Designing a nanobody against a DUF86 protein from Thermosphaera aggregans

The site posed a problem of mixed chemistry. On this DUF86 domain-containing protein from Thermosphaera aggregans, the binder had to cover a helical surface where methionine, leucine, isoleucine and valine lay beside polar groups and charges of both signs. Covering the greasy side chains meant also accommodating neighbours that would otherwise be surrounded by water. Every structure and binding outcome described here came from computation, and none from experiment.

Target sequence: MLDVSEKIISRATDLTNLLMLKYITMLEDLKVYEAEVESSDMSPEDKEATLSMINLLKNIVVKEIYSLAAEGLFNGNNAHEGVTF

Starting nanobody sequence: EVQLVESGGGLVQAGGSLRLSCAASGFTLSGALVYWYRQAPGKEREWVAAILPGDNTNYADSVKGRFTISRDNSKNTVYLQMNSLKPEDTAVYYCNVYLITSDKDVDKYWGQGTQVTVSS

Folding the sequences together gives this model.
């Protein structure tokens, strides 16, 4: 029978992994959208504006991915050393 | 020529150990997000372990304390050391890699899988 705190930690770890995968999916989707814009018959002005917005969103998502990676898992990585709560 | 190849699977008795390798060619694993998944017959694929940029690691509760993920950049390889193996660890193990390029794109790679069978 698993301890309740162990179940909560397991769920938080699962949610953190899910969040990382959602950021990655957002980045994959932005690449698809970029390609669609580039191959479209939009005006050059509209293409430039749209691609600039896509690049901004890419930068934001990449920043979030590295930020989440730098924090590691939900402090479970600190189980080796006495991490207080 | 881009490849991601798992190896190191096999048949082992309960309590034994195996080390899986996930080796990349045609791209670098340095700084990549690398995940191990496994899929037992008749079950959904489940996440096992991750090594993230900066080498922070994360493990599913079912393997924590028994499995260790590590990265050797000199060999462009990620390892999954599996100790104290149990019959319920029997599955095909898959390596999954996400590489974020300097252009802020993501490349995704999957290996073909390696079978791990743990006999009681």
């Amino acid at each position: 029978m698993l301890d309740v705190s162990e179940k909560i930690i397991s769920r938080a770890t699962d949610l953190t992994n899910l969040l990382m995968l959602k950021y990655i999916t957002m980045l994959e989707d932005l690449k698809v959208y970029e390609a669609e814009v580039e191959s479209s018959d939009m005006s050059p002005e509209d293409k430039e504006a749209t691609l600039s917005m896509i690049n901004l969103l890419k930068n934001i998502v990449v920043k979030e991915i590295y930020s989440l990676a730098a924090e590691g898992l939900f402090n479970g990585n600190n189980a080796h050393e006495g991490v207080t709560f | 020529e881009v490849q991601l190849v798992e190896s190191g699977g096999g048949l082992v008795q309960a309590g034994g150990s195996l080390r899986l390798s996930c080796a990349a060619s045609g791209f670098t694993l340095s700084g990549a997000l690398v995940y191990w998944y496994r899929q037992a017959p008749g079950k959904e694929r489940e996440w096992v372990a991750a090594i993230l940029p900066g080498d922070n690691t994360n493990y599913a509760d079912s393997v924590k304390g028994r499995f260790t993920i590590s990265r050797d950049n000199s060999k462009n390889t990620v390892y999954l050391q599996m100790n104290s193996l149990k019959p319920e660890d029997t599955a095909v193990y898959y390596c999954n890699v996400y590489l974020i390029t300097s252009d802020k794109d993501v490349d995704k790679y999957w290996g073909q899988g390696t079978q791990v069978t743990v006999s009681s």

Residues are numbered sequentially along each chain, without an antibody numbering scheme. In the starting model, the binder's CDR1 and CDR2 loops lay around target Met20 and Ala69, while CDR3 reached across target Leu27 and Val62 to Glu28, Lys31 and Lys58. Each mutant was made from, and compared with, the best design so far, called the reference.

The first mutant put isoleucine in place of Leu29 in CDR1, with valine in place of Asn56 and serine in place of Asn58 in CDR2. For this binder, the combination was predicted to hinder binding. Binder Leu29 had made no steady contact, but Asn56 had hydrogen-bonded to the backbone of target Ala69, and Asn58 had rested against target Thr13 and Leu73. Valine cannot make that side-chain bond, and serine has less reach. Either might have mattered, but the mutant could not be placed reliably on the target, and the starting design remained the reference.

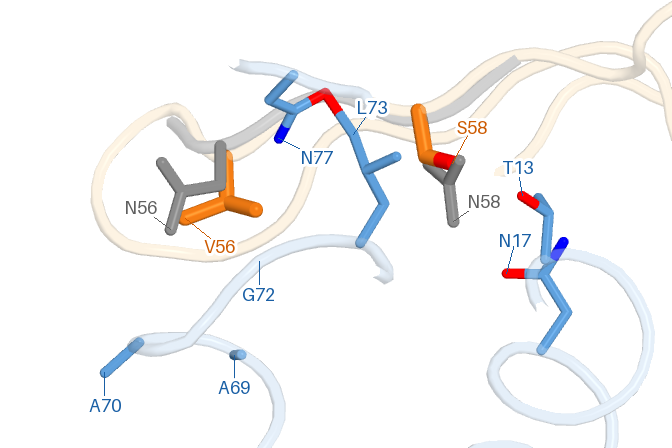
Valine in place of binder Asn56 and serine in place of Asn58, laid onto the reference pose near target Thr13, Ala69 and Leu73, with old side chains gray, new ones orange and target residues blue. These views use one predicted model apiece and draw its polar contacts as dashes; the text counts only contacts that most of the models share.

With glutamate in place of Leu52 in CDR2, predicted affinity for the target was greatly reduced. The leucine had lain against target Met20 and Ala69, and the mutant had no dependable pose. Neither target side chain could compensate a carboxylate for losing its water, so this patch probably tolerated charge poorly.

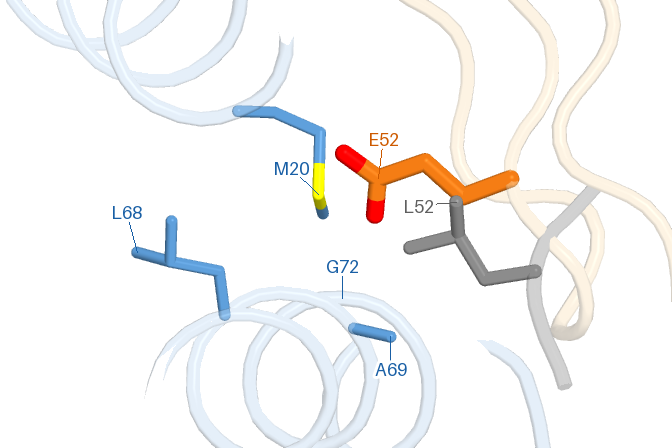
Glutamate in place of binder Leu52, near target Met20 and Ala69.

Leucine in place of Asn56, together with isoleucine in place of Lys104 and glutamate in place of Asp105 in CDR3, made for a much worse binder in the prediction. In the reference, Asn56 bonded to target Ala69, Lys104 lay along target Lys58 and Val62, and Asp105 formed a salt bridge with that same Lys58. The replacements removed a hydrogen-bonding amide and lengthened the acid, but with no trustworthy pose the loss could not be traced to any one of them.

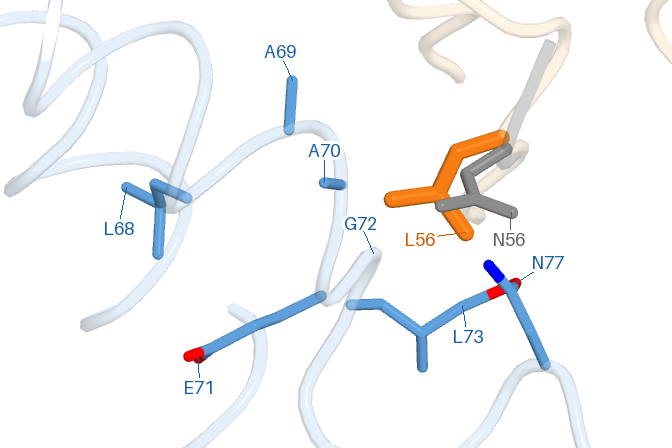
Leucine in place of binder Asn56, laid onto the reference pose near target Ala69, Gly72 and Leu73.

The binder was next given tyrosine in place of Leu52 and alanine in place of Lys104, and its predicted affinity rose. Tyrosine kept the contacts with target Met20 and Ala69, offering them a broad ring. Alanine still touched target Lys58, though no longer Val62, and binder Asn58 gained a hydrogen bond to the backbone of target Thr13. Better packing at position 52, or removal of a positive charge beside the target's lysine, could have accounted for the gain. Both replacements were carried into the new reference.

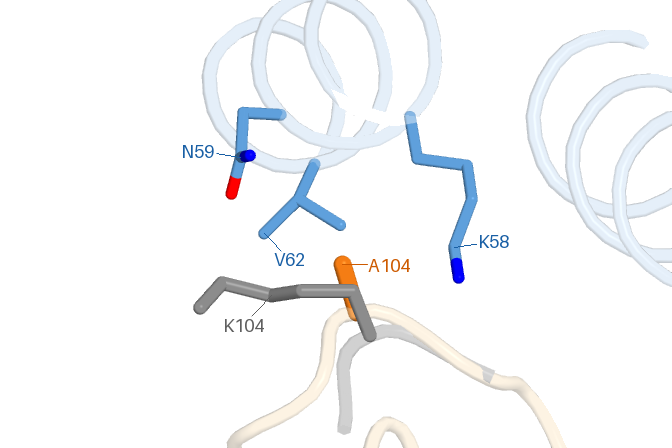
Alanine in place of binder Lys104, near target Lys58, Asn59 and Val62.

Glycine in place of Asn56 was expected to hinder this binder. The hydrogen bond to the backbone of target Ala69 and the contact with Gly72 disappeared, leaving only a glancing touch on target Leu73. Because this replacement came alone, it showed that the asparagine contributed in the model, probably through that bond, although glycine may also have loosened the loop.

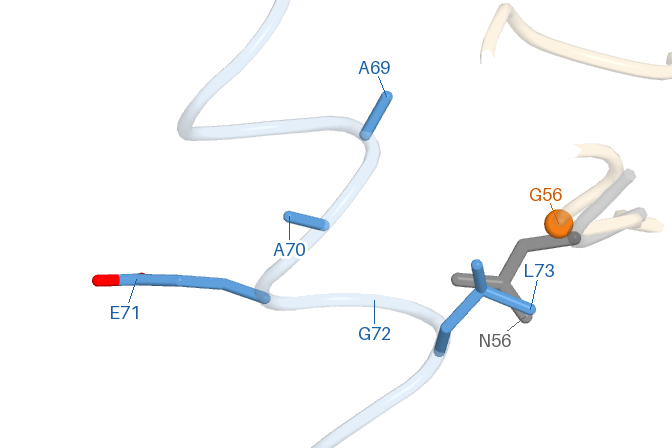
Glycine in place of binder Asn56, near target Ala69, Gly72 and Leu73.

After tyrosine was put in place of Ala104 and serine in place of Val106, both in CDR3, computed affinity was reduced. The tyrosine extended beyond target Lys58 to Asn59 and Val62, hydrogen-bonding to Asn59. The serine kept valine's contact with target Leu27 and its backbone bond to Lys31, but lost touch with Glu28. Weaker nonpolar packing at binder position 106 may have outweighed the new contacts, or the ring may have suited the loop poorly.

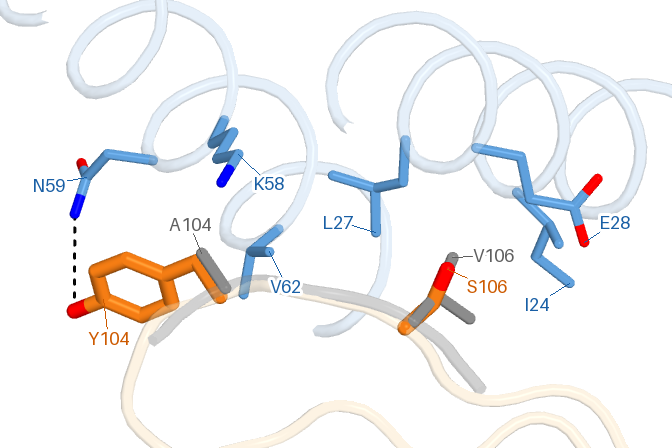
Tyrosine in place of binder Ala104 and serine in place of Val106, near target Leu27, Glu28, Lys58, Asn59 and Val62.

Against the target, phenylalanine in place of Tyr59 in CDR2 made for an essentially unchanged binder in the model. Both rings rested on target Gly76, suggesting that the hydroxyl contributed little. Binder Asn56 picked up a contact with target Asn75, and binder Thr57 a hydrogen bond to the backbone of Gly76, without evident benefit. The reference kept its tyrosine.

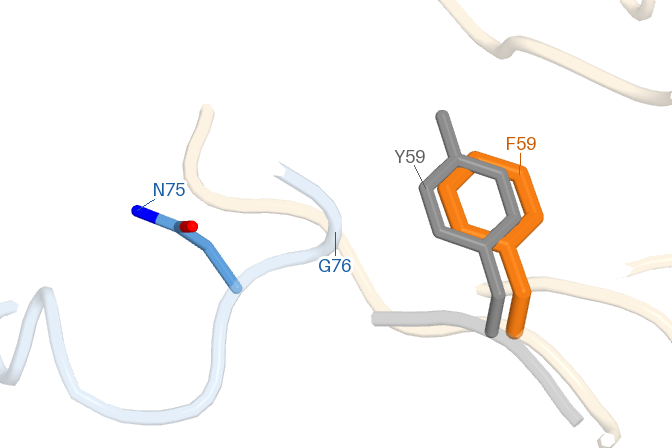
Phenylalanine in place of binder Tyr59, near target Asn75 and Gly76.

CDR3 was then modified with leucine in place of Tyr98 and asparagine in place of Asp105, and predicted affinity fell sharply. The tyrosine had covered target Ile24, while the aspartate had paired with target Lys58 despite sitting near the like-charged Glu34. A neutral amide would relieve that repulsion but also forfeit the salt bridge. No convincing pose emerged, so the lost ring and the lost charge both remained possible causes.

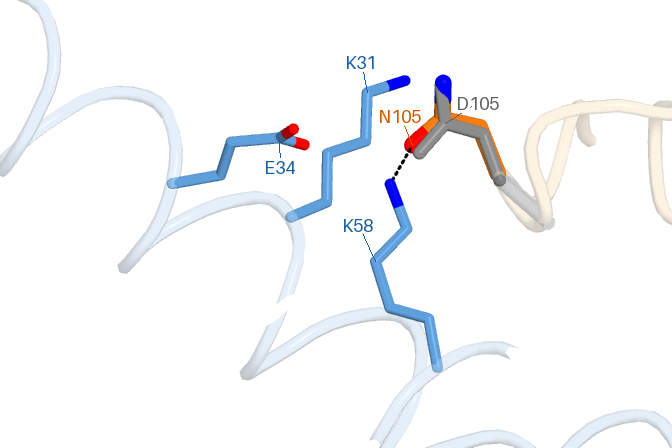
Asparagine in place of binder Asp105, near target Lys31, Glu34 and Lys58.

For this binder, histidine in place of Asn56, tyrosine in place of Ile100 and serine in place of Asp105 were together predicted to hinder binding severely. The nanobody adopted a different pose. Its position 56 left target Ala69 to hydrogen-bond with Glu28 and Lys31, position 100 moved from target Val62 and Ile65 to Leu18, Leu21 and Lys22, and the serine merely grazed target Leu18. These contacts belonged to another arrangement and said little about how each replacement fitted the original site.

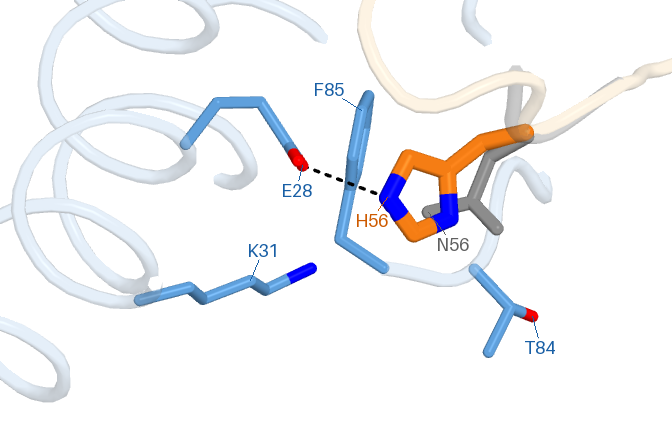
Histidine in place of binder Asn56, with the old binder laid onto the mutant's pose, near target Glu28, Lys31 and Phe85.

With phenylalanine in place of Leu33 in CDR1, histidine in place of Asn58 in CDR2 and arginine in place of Lys108 in CDR3, modelled affinity improved. The leucine had touched target Met20 and Ile65, and the larger ring also reached Ile24, Tyr66 and Ala69, apparently filling more of the hydrophobic surface. Histidine gave up the backbone bond to target Thr13 and settled against Thr16 and Asn17, while arginine preserved the salt bridge with target Glu28. This mutant alone could not apportion the credit, and all three replacements entered the reference.

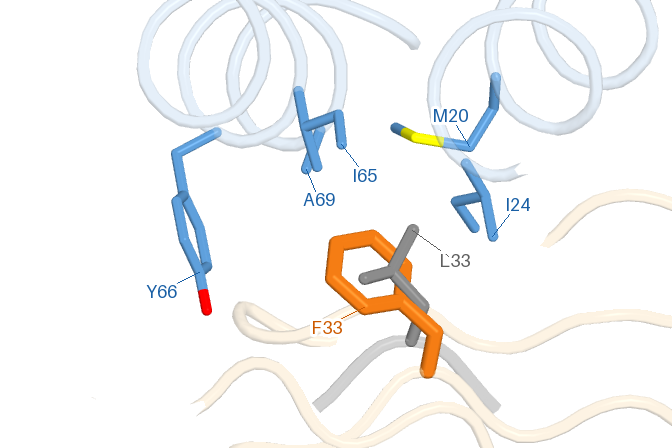
Phenylalanine in place of binder Leu33, near target Met20, Ile24, Ile65, Tyr66 and Ala69.

Aspartate in place of Thr101 in CDR3 made for a better binder by prediction. Neither residue touched the target steadily, and the only contact change was that binder Ile100 drew away from target Tyr66. The contacts therefore did not explain the gain, and an effect on loop shape or overall charge was only conjecture. This mutant became the reference.

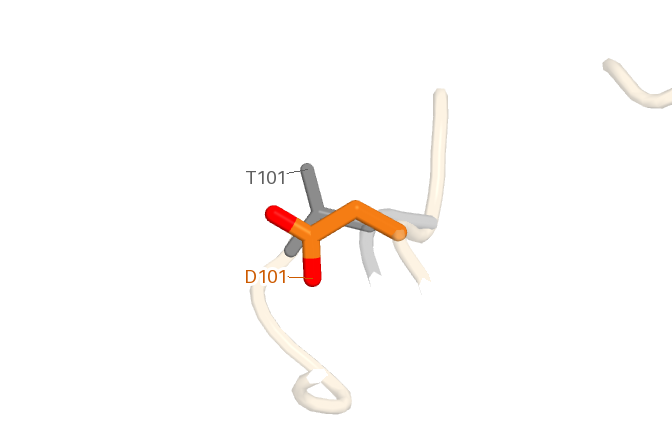
Aspartate in place of binder Thr101, with no target residue near enough to be drawn.

The binder then received glutamine in place of Tyr98 and glutamate in place of Asp105, and its expected affinity fell steeply. Glutamine only brushed target Leu21 and Ile24, where tyrosine had sat against Ile24, and the longer acid paired with target Lys31 instead of Lys58. Binder Val106 gained a contact with target Ile24 but lost its backbone bond to Lys31. Binder Ile100 also left target Val62, and binder Tyr35 lost a hydrogen bond to target Asn17. The spread of these changes suggested a shift in how the nanobody sat, for which a new salt bridge did not compensate.

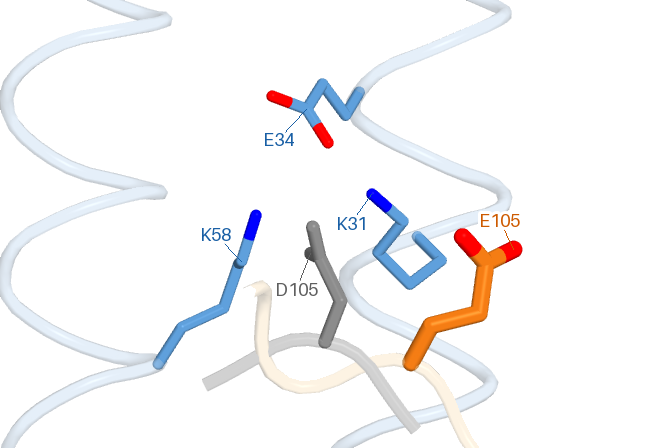
Glutamate in place of binder Asp105, near target Lys31, Glu34 and Lys58.

Leucine in place of Phe33, a return to the starting residue, was predicted to hinder binding. The side chain kept target Met20 and Ile65 but no longer reached Ile24, Tyr66 or Ala69. This isolated one member of the earlier triple replacement and supported the inference that the ring's wider hydrophobic coverage was useful in itself. Phenylalanine stayed.

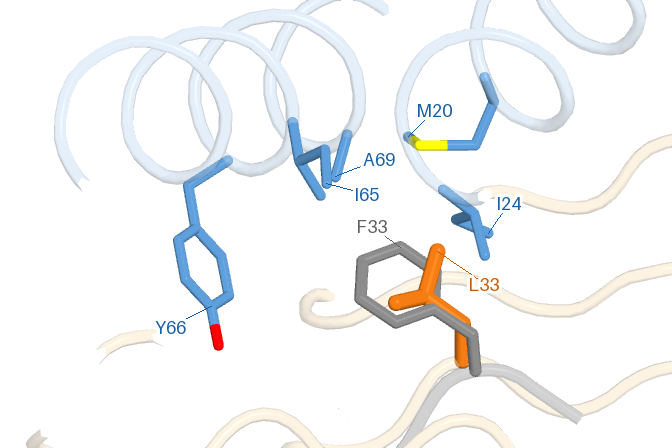
Leucine in place of binder Phe33, near target Met20, Ile24, Ile65, Tyr66 and Ala69.

After phenylalanine was put in place of Tyr98, tyrosine in place of Ile100 and glutamate in place of Asp107, all in CDR3, predicted affinity was much reduced. In the reference, Tyr98 covered target Ile24, Ile100 nestled among target Leu27, Val62 and Ile65, and Asp107 paired with target Lys31. Two of the replacements were chemically mild, which made crowding by the ring at position 100 plausible. The mutant's pose was too uncertain to confirm this.

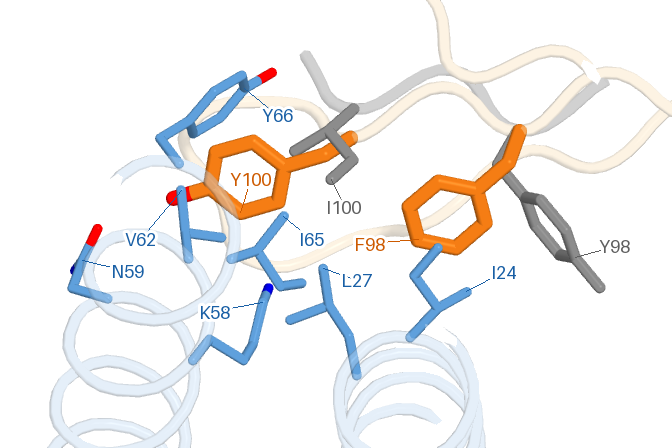
Tyrosine in place of binder Ile100 and phenylalanine in place of Tyr98, laid onto the reference pose near target Ile24, Leu27, Val62 and Ile65.

Against the target, proline in place of Ala104 made for a far worse binder in the model. It retained alanine's contacts with target Lys58 and Val62, and added Asn59 and a backbone hydrogen bond to Lys58. Binder Ile100 also gained a contact with target Ile24 and a backbone bond to Tyr66. Binder Asp105, however, moved away from target Glu34 and Lys58 to pair with Lys31. Proline restricts the backbone, so it may have forced CDR3 into a less favorable shape despite the added contacts.

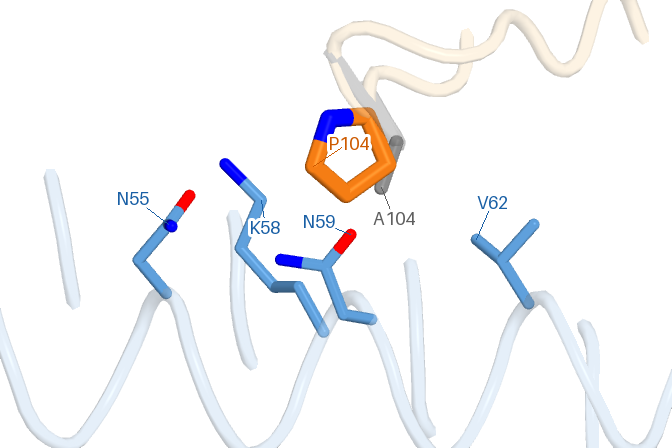
Proline in place of binder Ala104, near target Lys58, Asn59 and Val62.

CDR2 was modified with serine in place of Ala50 and aspartate in place of Tyr52, and computed affinity fell substantially. Serine hydrogen-bonded to target Asn17, which alanine had only skimmed, but the bonds to Asn17 from binder Tyr52 and Tyr35 were lost. Binder Phe33 also left target Ala69, and binder Pro53 left Tyr66. The aspartate sat against target Met20 and Ala69. Given the earlier glutamate result, an acid on this nonpolar patch was the likelier cause, though serine was never tried alone.

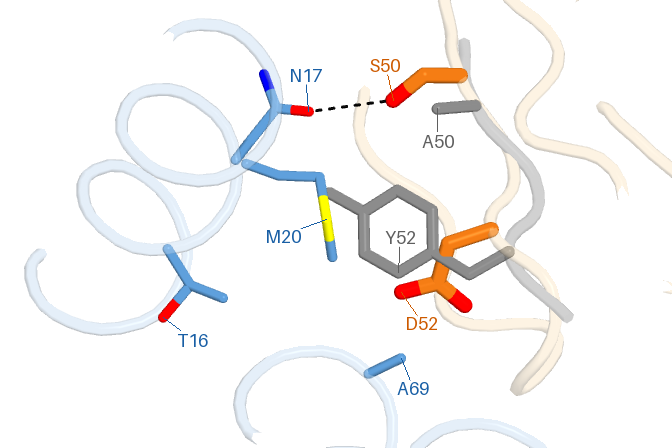
Serine in place of binder Ala50 and aspartate in place of Tyr52, near target Asn17, Met20 and Ala69.

The best design overall was the reference established by aspartate in place of Thr101. It differed from the start at Phe33, Tyr52, His58, Asp101, Ala104 and Arg108, was predicted to bind far better, and had a confidently modelled interface.

Final nanobody sequence: EVQLVESGGGLVQAGGSLRLSCAASGFTLSGAFVYWYRQAPGKEREWVAAIYPGDNTHYADSVKGRFTISRDNSKNTVYLQMNSLKPEDTAVYYCNVYLIDSDADVDRYWGQGTQVTVSS

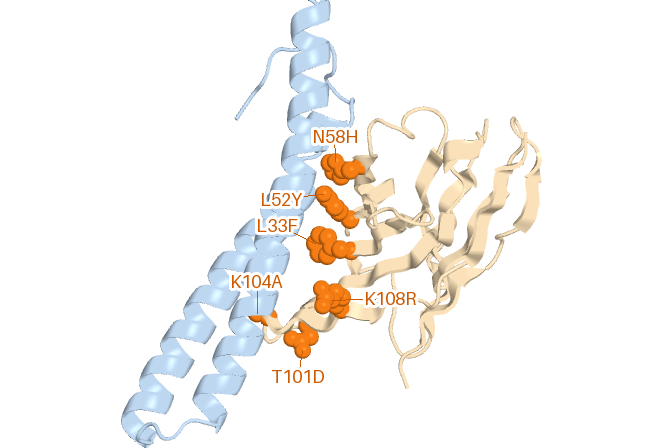
The whole final complex, with the target pale blue, the binder pale orange and the side chains that differ from the start as orange spheres.

The predictions favored broad, uncharged coverage of the target's hydrophobic centre at Met20, Ile24, Ile65, Tyr66 and Ala69. Phenylalanine at binder position 33 had the most direct support. The best design paired it with tyrosine at 52, which also hydrogen-bonded to target Asn17, and kept Tyr98, Ile100 and Val106 over the stretch formed by target Ile24, Leu27, Val62 and Ile65. Those CDR3 residues were changed only in combination, so their individual requirements stayed uncertain.

Around that centre, the predictions favored asparagine at binder position 56 for the backbone of target Ala69, and a small alanine at 104. The best model matched binder Asp105 to target Lys58, Asp107 to target Lys31, Arg108 to target Glu28 and framework Lys64 to target Asp14, and retained Asp101 for its unexplained benefit. The clearest things to avoid were an acid at binder position 52, glycine at 56 and proline at 104. Every mutant that altered binder Asp105 or moved it off target Lys58 also fared much worse, so the predictions favored preserving that pairing over collecting extra contacts nearby.